User: Which surface does this antibody Fv cover on its target, a bacterial polymerase beta nucleotidyltransferase domain-containing protein?

Target: MTHLDKEAIKKDVVRCLAGAKEIRRIVVFGSFLTADAPNDIDVAVFQESKAPYLELAMKYRKMLRPVYRKIAVDVIPVRPEPEQTSFLGEIEAGEVVYER

Starting Fv: VH: QVQLVQSGAEVKKPGSSVKVSCKASGYTSLYVLFNWVRQAPGQGLEWMGWIFLASGETYYNPKFKGRVTITADKSTSTAYMELSSLRSEDTAVYYCARGDFPGRLDYWGQGTTVTVSS VL: DIVMTQSPDSLAVSLGERATINCRSSQSLLEFDGIMFLEWYQQKPGQPPKLLIYKVSRRASGVPDRFSGSGSGTDFTLTISSLQAEDVAVYYCFHNPLVNNTFGGGTKVEIK

Predicted complex (target, then binder):
């Protein structure tokens, strides 16, 4: 079976992360959006936790466990900072799948 | 684009310490890992550790954990690597590197030659 | 700790021909979430390294199509489909999961 249901995968990402109350926005980006048969899904998780980066990355990777059974998952926790002016272009060109 | 500029070459005696700086310019983000990588003459690349600029979180290659200290000044987008108890084997070019995301190393400094000799 | 072993240590390839560089890890690089953090870097004499490939097979921006990466588990390959003069360099694989990151020993590529 080579068919990949991209919409179902995006919904699964949101569902799996629902329990993390620190999350404000979830963005899917990279080749998942453009390729017919992507090898993985890139997920940026905008959140306001003060926890260490590696701890947050592992937390979200573990929460996304049901998704990786369908496709490899690369999750990047992002902390929005008021002083940040840098352009994260690939993420800014991505698809917002959750926002509150 | 991001440019990484490192401090100048150093000549040190065994047992002393060296501190190398790496300043980022251009469009920069605090949400980056500054990595340090060294290369002894005629040898391969060796990863030393990183610092997460936004929080100061560090992670060290266990080989260097007792001797390397990585710090940063986020107001100037500058990372520092200090290597203590220098030995002749520490003679190398020391590179800083970072990417647009935490992880891959899209941008590299020019390298800083550290020579340890008696 | 994961050891990254490259082969060959050096190779000479005629201009326009295929160069194949191998990298083997002592343990599988497959993460529990399906990602493999395997990268390839090019270093020309007197220059810092340059990123070519990340996540096994993704080409970095500005890297020519003749560079490709493949592999899975413990065995990875960088292929230069048609060697150019400017490709003379040392190539390093790098396991970069952000913890215990490790370079391979390098492979020197020369024109035959």
């Amino acid at each position: 079976m080579t068919h990949l249901d991209k919409e179902a995968i995006k919904k699964d990402v949101v569902r799996c992360l629902a329990g993390a109350k620190e999350i404000r926005r979830i963005v899917v980006f990279g080749s998942f959006l453009t390729a017919d048969a992507p090898n993985d899904i890139d997920v940026a998780v905008f959140q306001e936790s003060k926890a260490p980066y590696l701890e947050l990355a592992m937390k979200y990777r573990k929460m996304l466990r049901p998704v990786y059974r369908k496709i490899a998952v690369d999750v990047i926790p992002v902390r929005p900072e008021p002083e940040q002016t840098s352009f994260l272009g690939e993420i800014e060109a991505g698809e917002v799948v959750y926002e509150r | 684009q991001v440019q990484l500029v490192q401090s100048g070459a150093e000549v040190k005696k065994p047992g002393s310490s060296v501190k190398v700086s790496c300043k980022a310019s251009g469009y920069t983000s605090l949400y980056v890992l500054f990595n340090w990588v060294r290369q002894a003459p005629g040898q391969g690349l060796e990863w030393m550790g990183w610092i997460f600029l936004a929080s100061g979180e560090t992670y060290y290659n266990p080989k260097f954990k007792g001797r390397v200290t990585i710090t940063a000044d986020k107001s100037t987008s500058t990372a520092y690597m200090e290597l203590s108890s220098l030995r002749s084997e520490d003679t190398a070019v020391y590179y800083c590197a970072r990417g647009d995301f935490p992880g891959r190393l899209d941008y590299w400094g020019q390298g800083t030659t550290v020579t340890v000799s008696s | 700790d994961i050891v990254m072993t490259q082969s060959p240590d050096s190779l000479a390839v005629s201009l326009g021909e295929r160069a194949t560089i191998n990298c083997r890890s002592s343990q599988s690089l497959l993460e529990f979430d399906g990602i493999m953090f395997l990268e390839w870097y090019q270093q020309k004499p007197g220059q810092p390294p340059k990123l070519l490939i990340y996540k096994v097979s993704r080409r970095a921006s500005g890297v020519p199509d003749r560079f490709s990466g493949s592999g899975s588990g413990t065995d990875f390959t960088l292929t230069i489909s048609s060697l150019q003069a400017e490709d003379v360099a040392v190539y390093y694989c790098f396991h970069n999961p952000l913890v215990n990151n490790t370079f391979g020993g390098g492979t020197k590529v020369e024109i035959k």

Expert: It covers a helical face running from Tyr53 to Tyr68, strands bearing Asp42, Asp74 and Ile76, and neighboring loops. All structures and binding outcomes here are computed, and none comes from an experiment. Numbering runs sequentially along each chain rather than following an antibody scheme. Residues marked heavy or light are the binder's; the rest are the target's.

User: What does light Leu98Val do in CDR-L3?

Expert: It is expected to reduce affinity. Light Leu98 rests against Leu54, whereas the valine variant cannot be placed reliably. The shorter side chain may fall short of that hydrophobic partner.

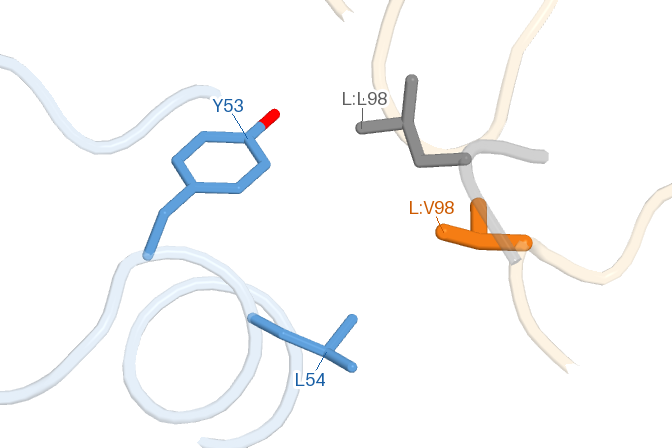
Light Leu98Val near Tyr53 and Leu54, with the old side chain gray, the new one orange and target residues blue. The close-ups each come from a single predicted structure, whose polar contacts are dashed; only those that persist from model to model count as bonds in the text.

User: What about heavy Tyr31Ile in CDR-H1 with heavy Asp100Phe in CDR-H3?

Expert: Predicted affinity is about the same. Heavy Tyr31 lies against Tyr53 and Pro77 through Arg79, hydrogen-bonding to the target backbone. Isoleucine cannot make those bonds and, in a shifted pose, meets Ile76, Val78 and Ile91. The phenylalanine also contacts Ile76, where aspartate only grazed Leu88. New hydrophobic contacts may offset the losses.

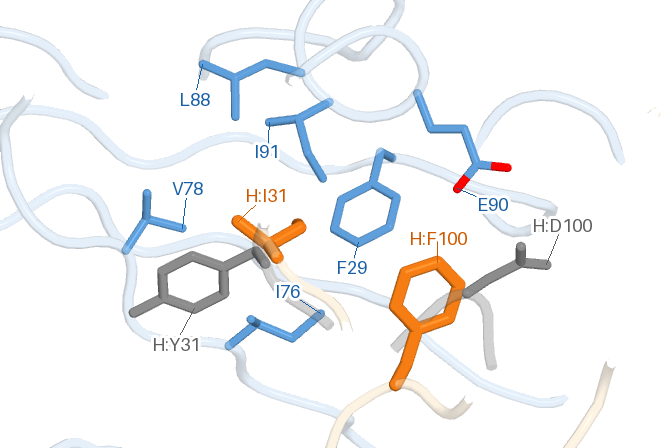
Heavy Tyr31Ile and Asp100Phe near Ile76, Val78, Leu88 and Ile91, with the parent overlaid on the new pose.

User: And heavy Asp100Phe alone?

Expert: The calculation again finds little difference. A glancing contact with Leu88 becomes one with Ile76, so the ring seems to bury little surface. Heavy Arg104 gains salt bridges to Asp40 and Asp42, without a net benefit.

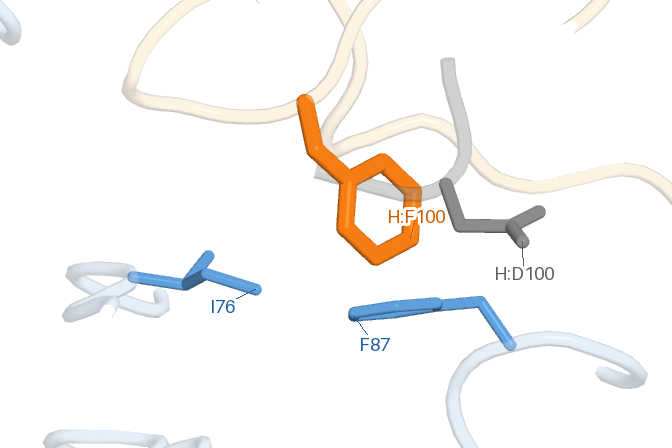
Heavy Asp100Phe near Ile76 and Phe87, with the parent overlaid on the new pose.

User: How does heavy Phe101Tyr in CDR-H3 fare with light Val99Glu in CDR-L3?

Expert: The variant underperforms in silico, and its binding position is uncertain. Heavy Phe101 normally nestles among Phe29, Ile76 and Ile91, while light Val99 brushes Leu54. Both substitutions bring polar groups to nonpolar surfaces, so either could be responsible.

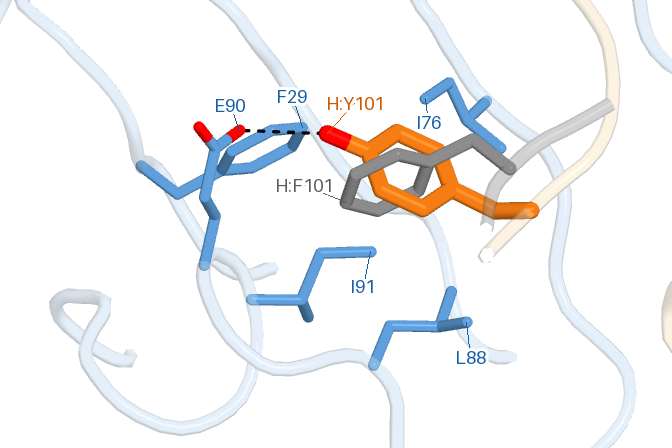
Heavy Phe101Tyr near Phe29, Ile76, Leu88 and Ile91.

User: Does heavy Tyr27Asp in CDR-H1 matter?

Expert: The modelled interface is essentially as good as before. Tyrosine only skims Ser86, and aspartate finds no lasting partner, so there seems little to lose in this pose.

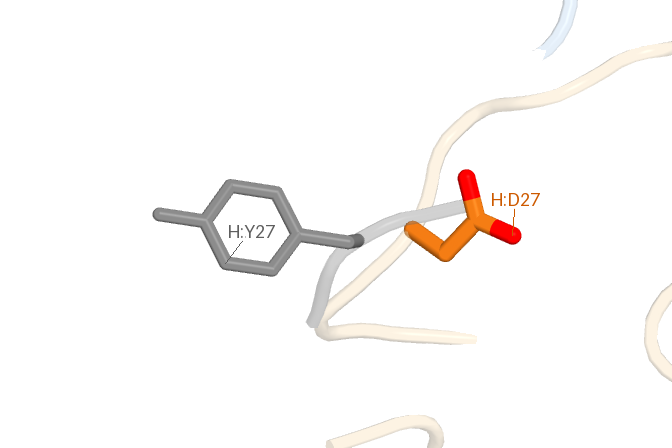
Heavy Tyr27Asp, with the parent overlaid on the new pose and no target residue close enough to draw.

User: What follows from light Phe32Ser in CDR-L1 plus light Arg58His in CDR-L2?

Expert: Expected affinity hardly moves. Serine gives up the phenylalanine's contacts with Met58, Arg61, Lys62 and Tyr68. Histidine trades the arginine's salt bridges with Asp40 and Asp42 for contacts with Asn39 and Ala72. The binder shifts, perhaps compensating as light Tyr54 hydrogen-bonds to Asp40 and light Leu98 reaches Arg61.

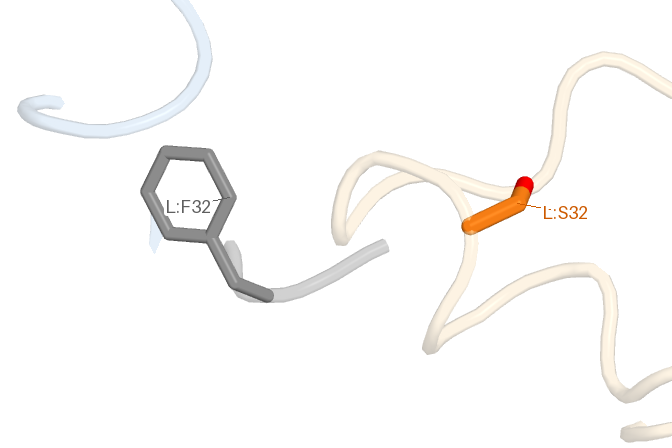
Light Phe32Ser, with the parent overlaid on the new pose and no target residue close enough to draw.

User: What about light Glu31Asp in CDR-L1?

Expert: This is a better predicted binder and becomes the parent. The glutamate's salt bridge to Arg61 disappears, and the shorter aspartate just brushes Arg65. Light Phe32 leaves Met58, Arg61 and Lys62, while the backbone of light Pro97 gains a hydrogen bond to Arg61. The benefit may come from rearrangement around that arginine, since the aspartate itself touches so little.

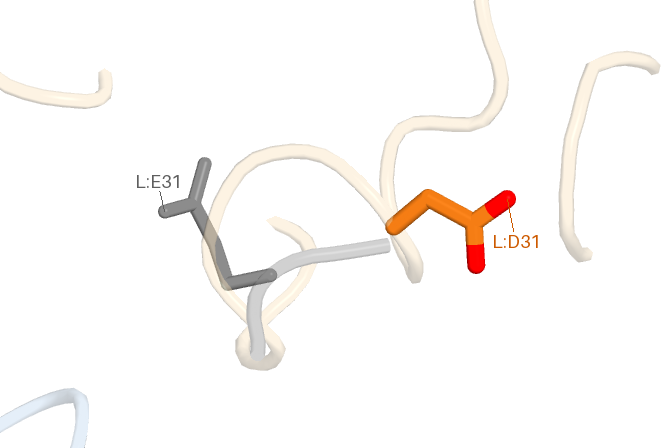
Light Glu31Asp, with the parent overlaid on the new pose and no target residue close enough to draw.

User: How about heavy Glu57Ile in CDR-H2 with light Met36His in CDR-L1?

Expert: The calculation strongly disfavors the pair and settles on no dependable pose. Heavy Glu57 sits against Pro52 and Tyr53 and hydrogen-bonds to the backbone of Tyr53 and Leu54, which an isoleucine side chain cannot do. Light Met36 only grazes Tyr68, making the glutamate the likelier cause, though this variant cannot separate them.

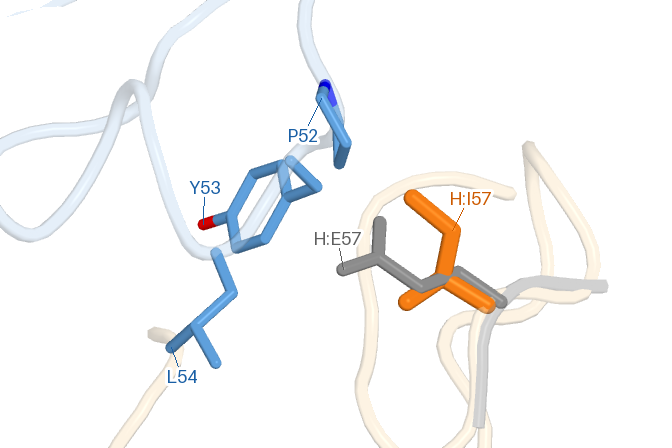
Heavy Glu57Ile near Pro52, Tyr53 and Leu54, with the variant overlaid on the parent's pose.

User: And light Ile35Pro with light Phe37Tyr, both in CDR-L1?

Expert: Together they are expected to enhance affinity, and both are carried forward. Proline keeps the isoleucine's contact with Tyr68 but releases Arg61. Tyrosine lies against Arg61 as phenylalanine did and adds a hydrogen bond to it, although heavy Tyr31 loses its bond to the Arg79 backbone. The new hydroxyl or a stiffer loop could explain the gain.

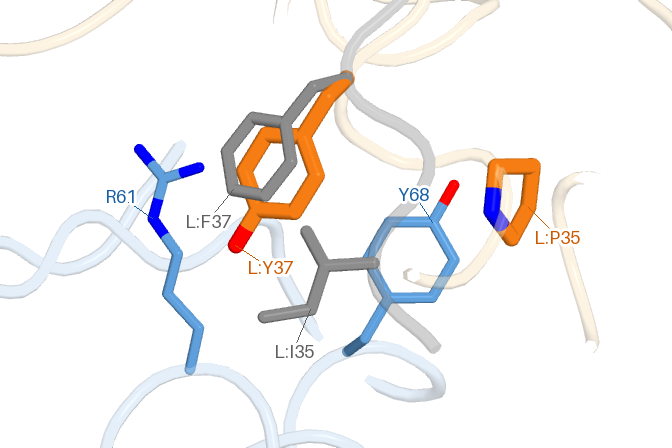
Light Ile35Pro and Phe37Tyr near Arg61 and Tyr68.

User: What does heavy Glu57Leu do by itself?

Expert: It gives a far poorer predicted binder, with no trustworthy placement. Leucine offers similar bulk but cannot bond to the backbone of Tyr53 and Leu54. Exposed backbone NH groups at the start of a helix suit a carboxylate, so the glutamate probably acts as a cap.

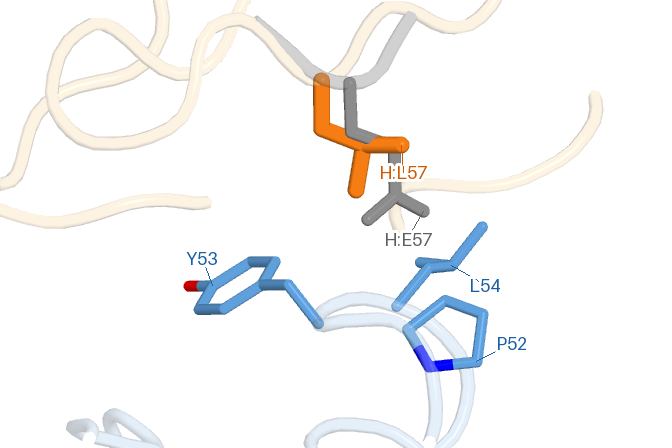
Heavy Glu57Leu near Pro52, Tyr53 and Leu54.

User: What about heavy Phe52Tyr in CDR-H2 with heavy Arg104Tyr in CDR-H3?

Expert: The modelled interface improves, making this the new parent. Heavy position 52 keeps its ring against Tyr53, while heavy position 104 loses a salt bridge to Asp74 and has no steady replacement. Elsewhere, heavy Leu30 meets Glu81 and hydrogen-bonds through its backbone to Gln84, and heavy Tyr31 bonds to the Glu81 backbone. The gain may be indirect, and neither substitution can be credited alone.

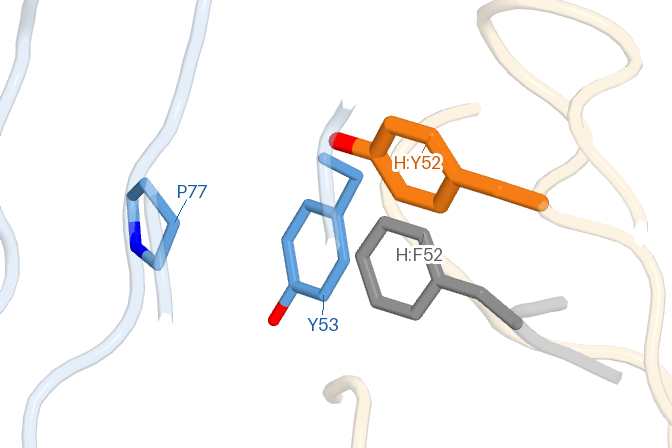
Heavy Phe52Tyr near Tyr53 and Pro77.

User: How does light Leu98Gly compare?

Expert: The modelled interface deteriorates sharply. In this parent the leucine spans Leu54, Met58 and Arg61, whereas glycine scarcely reaches Leu54. The heavy chain also loses contacts with Glu81, Glu83 and Gln84. Together with the valine result, this suggests that a sizeable hydrophobic side chain here steadies the whole complex.

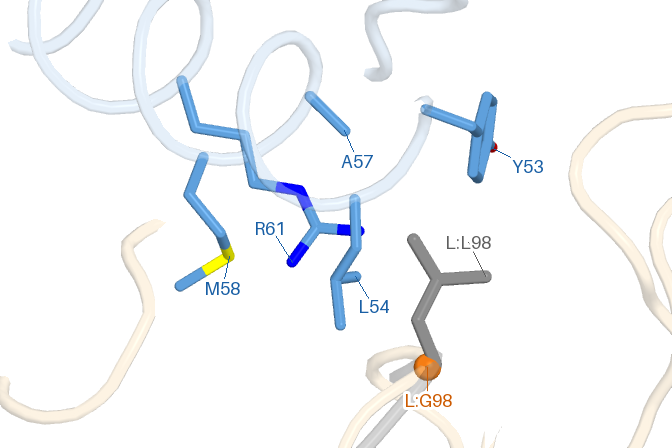
Light Leu98Gly near Leu54, Met58 and Arg61.

User: And heavy Glu57Asp with light Pro97Ile in CDR-L3?

Expert: This variant underperforms badly in silico. Aspartate retains the contacts with Pro52 and Tyr53 and the bond to the Tyr53 backbone, but misses Leu54. Isoleucine only skims Met58 and Arg61, losing the backbone hydrogen bond that proline made to Arg61. The shorter acid, an altered loop or both may be responsible.

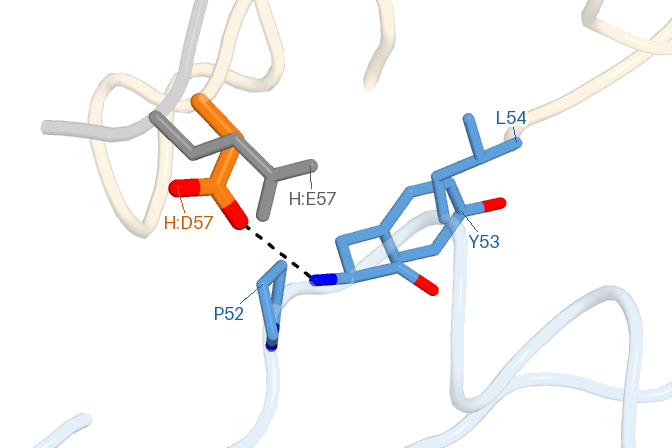
Heavy Glu57Asp near Pro52, Tyr53 and Leu54.

User: What happens with light Asp33Phe in CDR-L1?

Expert: Predicted binding stays roughly level, so the parent is kept. Phenylalanine lies against Arg61 and Lys62 as aspartate does, but forfeits the salt bridge to Arg65, and light Leu98 loses Met58. A ring along those long basic side chains may make up the difference.

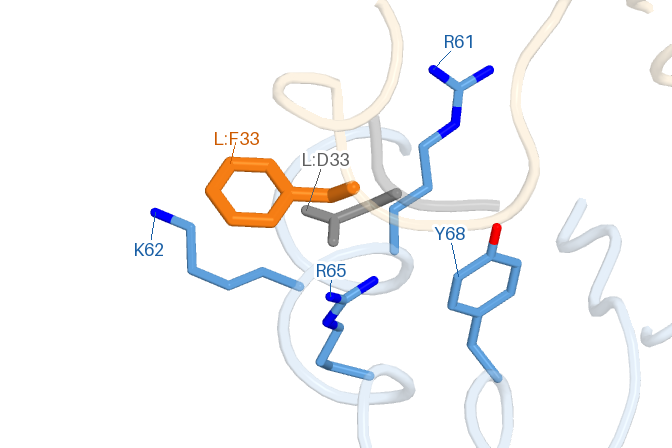
Light Asp33Phe near Arg61, Lys62 and Arg65.

User: What about heavy Glu57Ala with light Lys55Asn in CDR-L2?

Expert: Affinity is expected to fall steeply, and no convincing pose emerges. Alanine cannot make the glutamate's hydrogen bonds, and neutral asparagine cannot replace the lysine's salt bridges to Asp40, Asp42 and Asp74. Since heavy Glu57Leu is already disfavored alone, the lysine's share remains unknown.

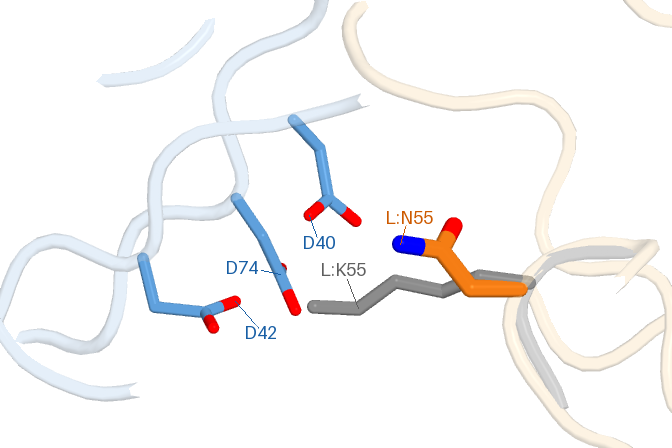
Light Lys55Asn near Asp40, Asp42 and Asp74, with the variant overlaid on the parent's pose.

User: Which design comes out best overall?

Expert: The one combining light Glu31Asp, Ile35Pro and Phe37Tyr with heavy Phe52Tyr and Arg104Tyr. It is a far better predicted binder than the starting Fv, and its interface is modelled with confidence.

Final Fv: VH: QVQLVQSGAEVKKPGSSVKVSCKASGYTSLYVLFNWVRQAPGQGLEWMGWIYLASGETYYNPKFKGRVTITADKSTSTAYMELSSLRSEDTAVYYCARGDFPGYLDYWGQGTTVTVSS VL: DIVMTQSPDSLAVSLGERATINCRSSQSLLDFDGPMYLEWYQQKPGQPPKLLIYKVSRRASGVPDRFSGSGSGTDFTLTISSLQAEDVAVYYCFHNPLVNNTFGGGTKVEIK

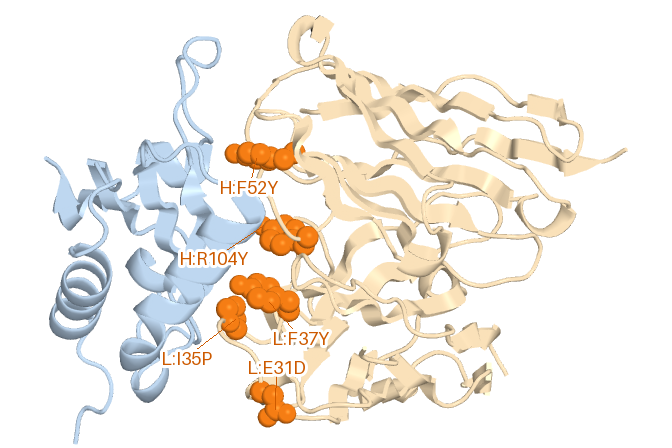
The final complex, with the target pale blue, the binder pale orange and side chains that differ from the start as orange spheres.

User: So what does this target want from a binder?

Expert: The predictions favor glutamate at heavy position 57, bonding to the backbone of Tyr53 and Leu54, and leucine at light position 98, covering Leu54, Met58 and Arg61. Aromatic rings at heavy positions 50, 52 and 59 flank Tyr53 and Leu54. Around Arg61, the favored arrangement pairs aspartate at light position 31 with proline at 35 and tyrosine at 37, and keeps the backbone bond from light Pro97.

The best model also places heavy Phe101 in the hydrophobic patch of Phe29, Ile76, Leu88 and Ile91, and light Lys55 among Asp40, Asp42 and Asp74. Both look worth keeping, though neither is changed in isolation. Heavy Leu30 and Tyr31 hold the loop around Glu81 and Gln84, while heavy positions 27 and 100 and light position 33 tolerate the replacements tried.

The calculations argue against shrinking light Leu98, replacing heavy Glu57 with a nonpolar residue and, less certainly, shortening that glutamate or adding polar groups at the hydrophobic patches.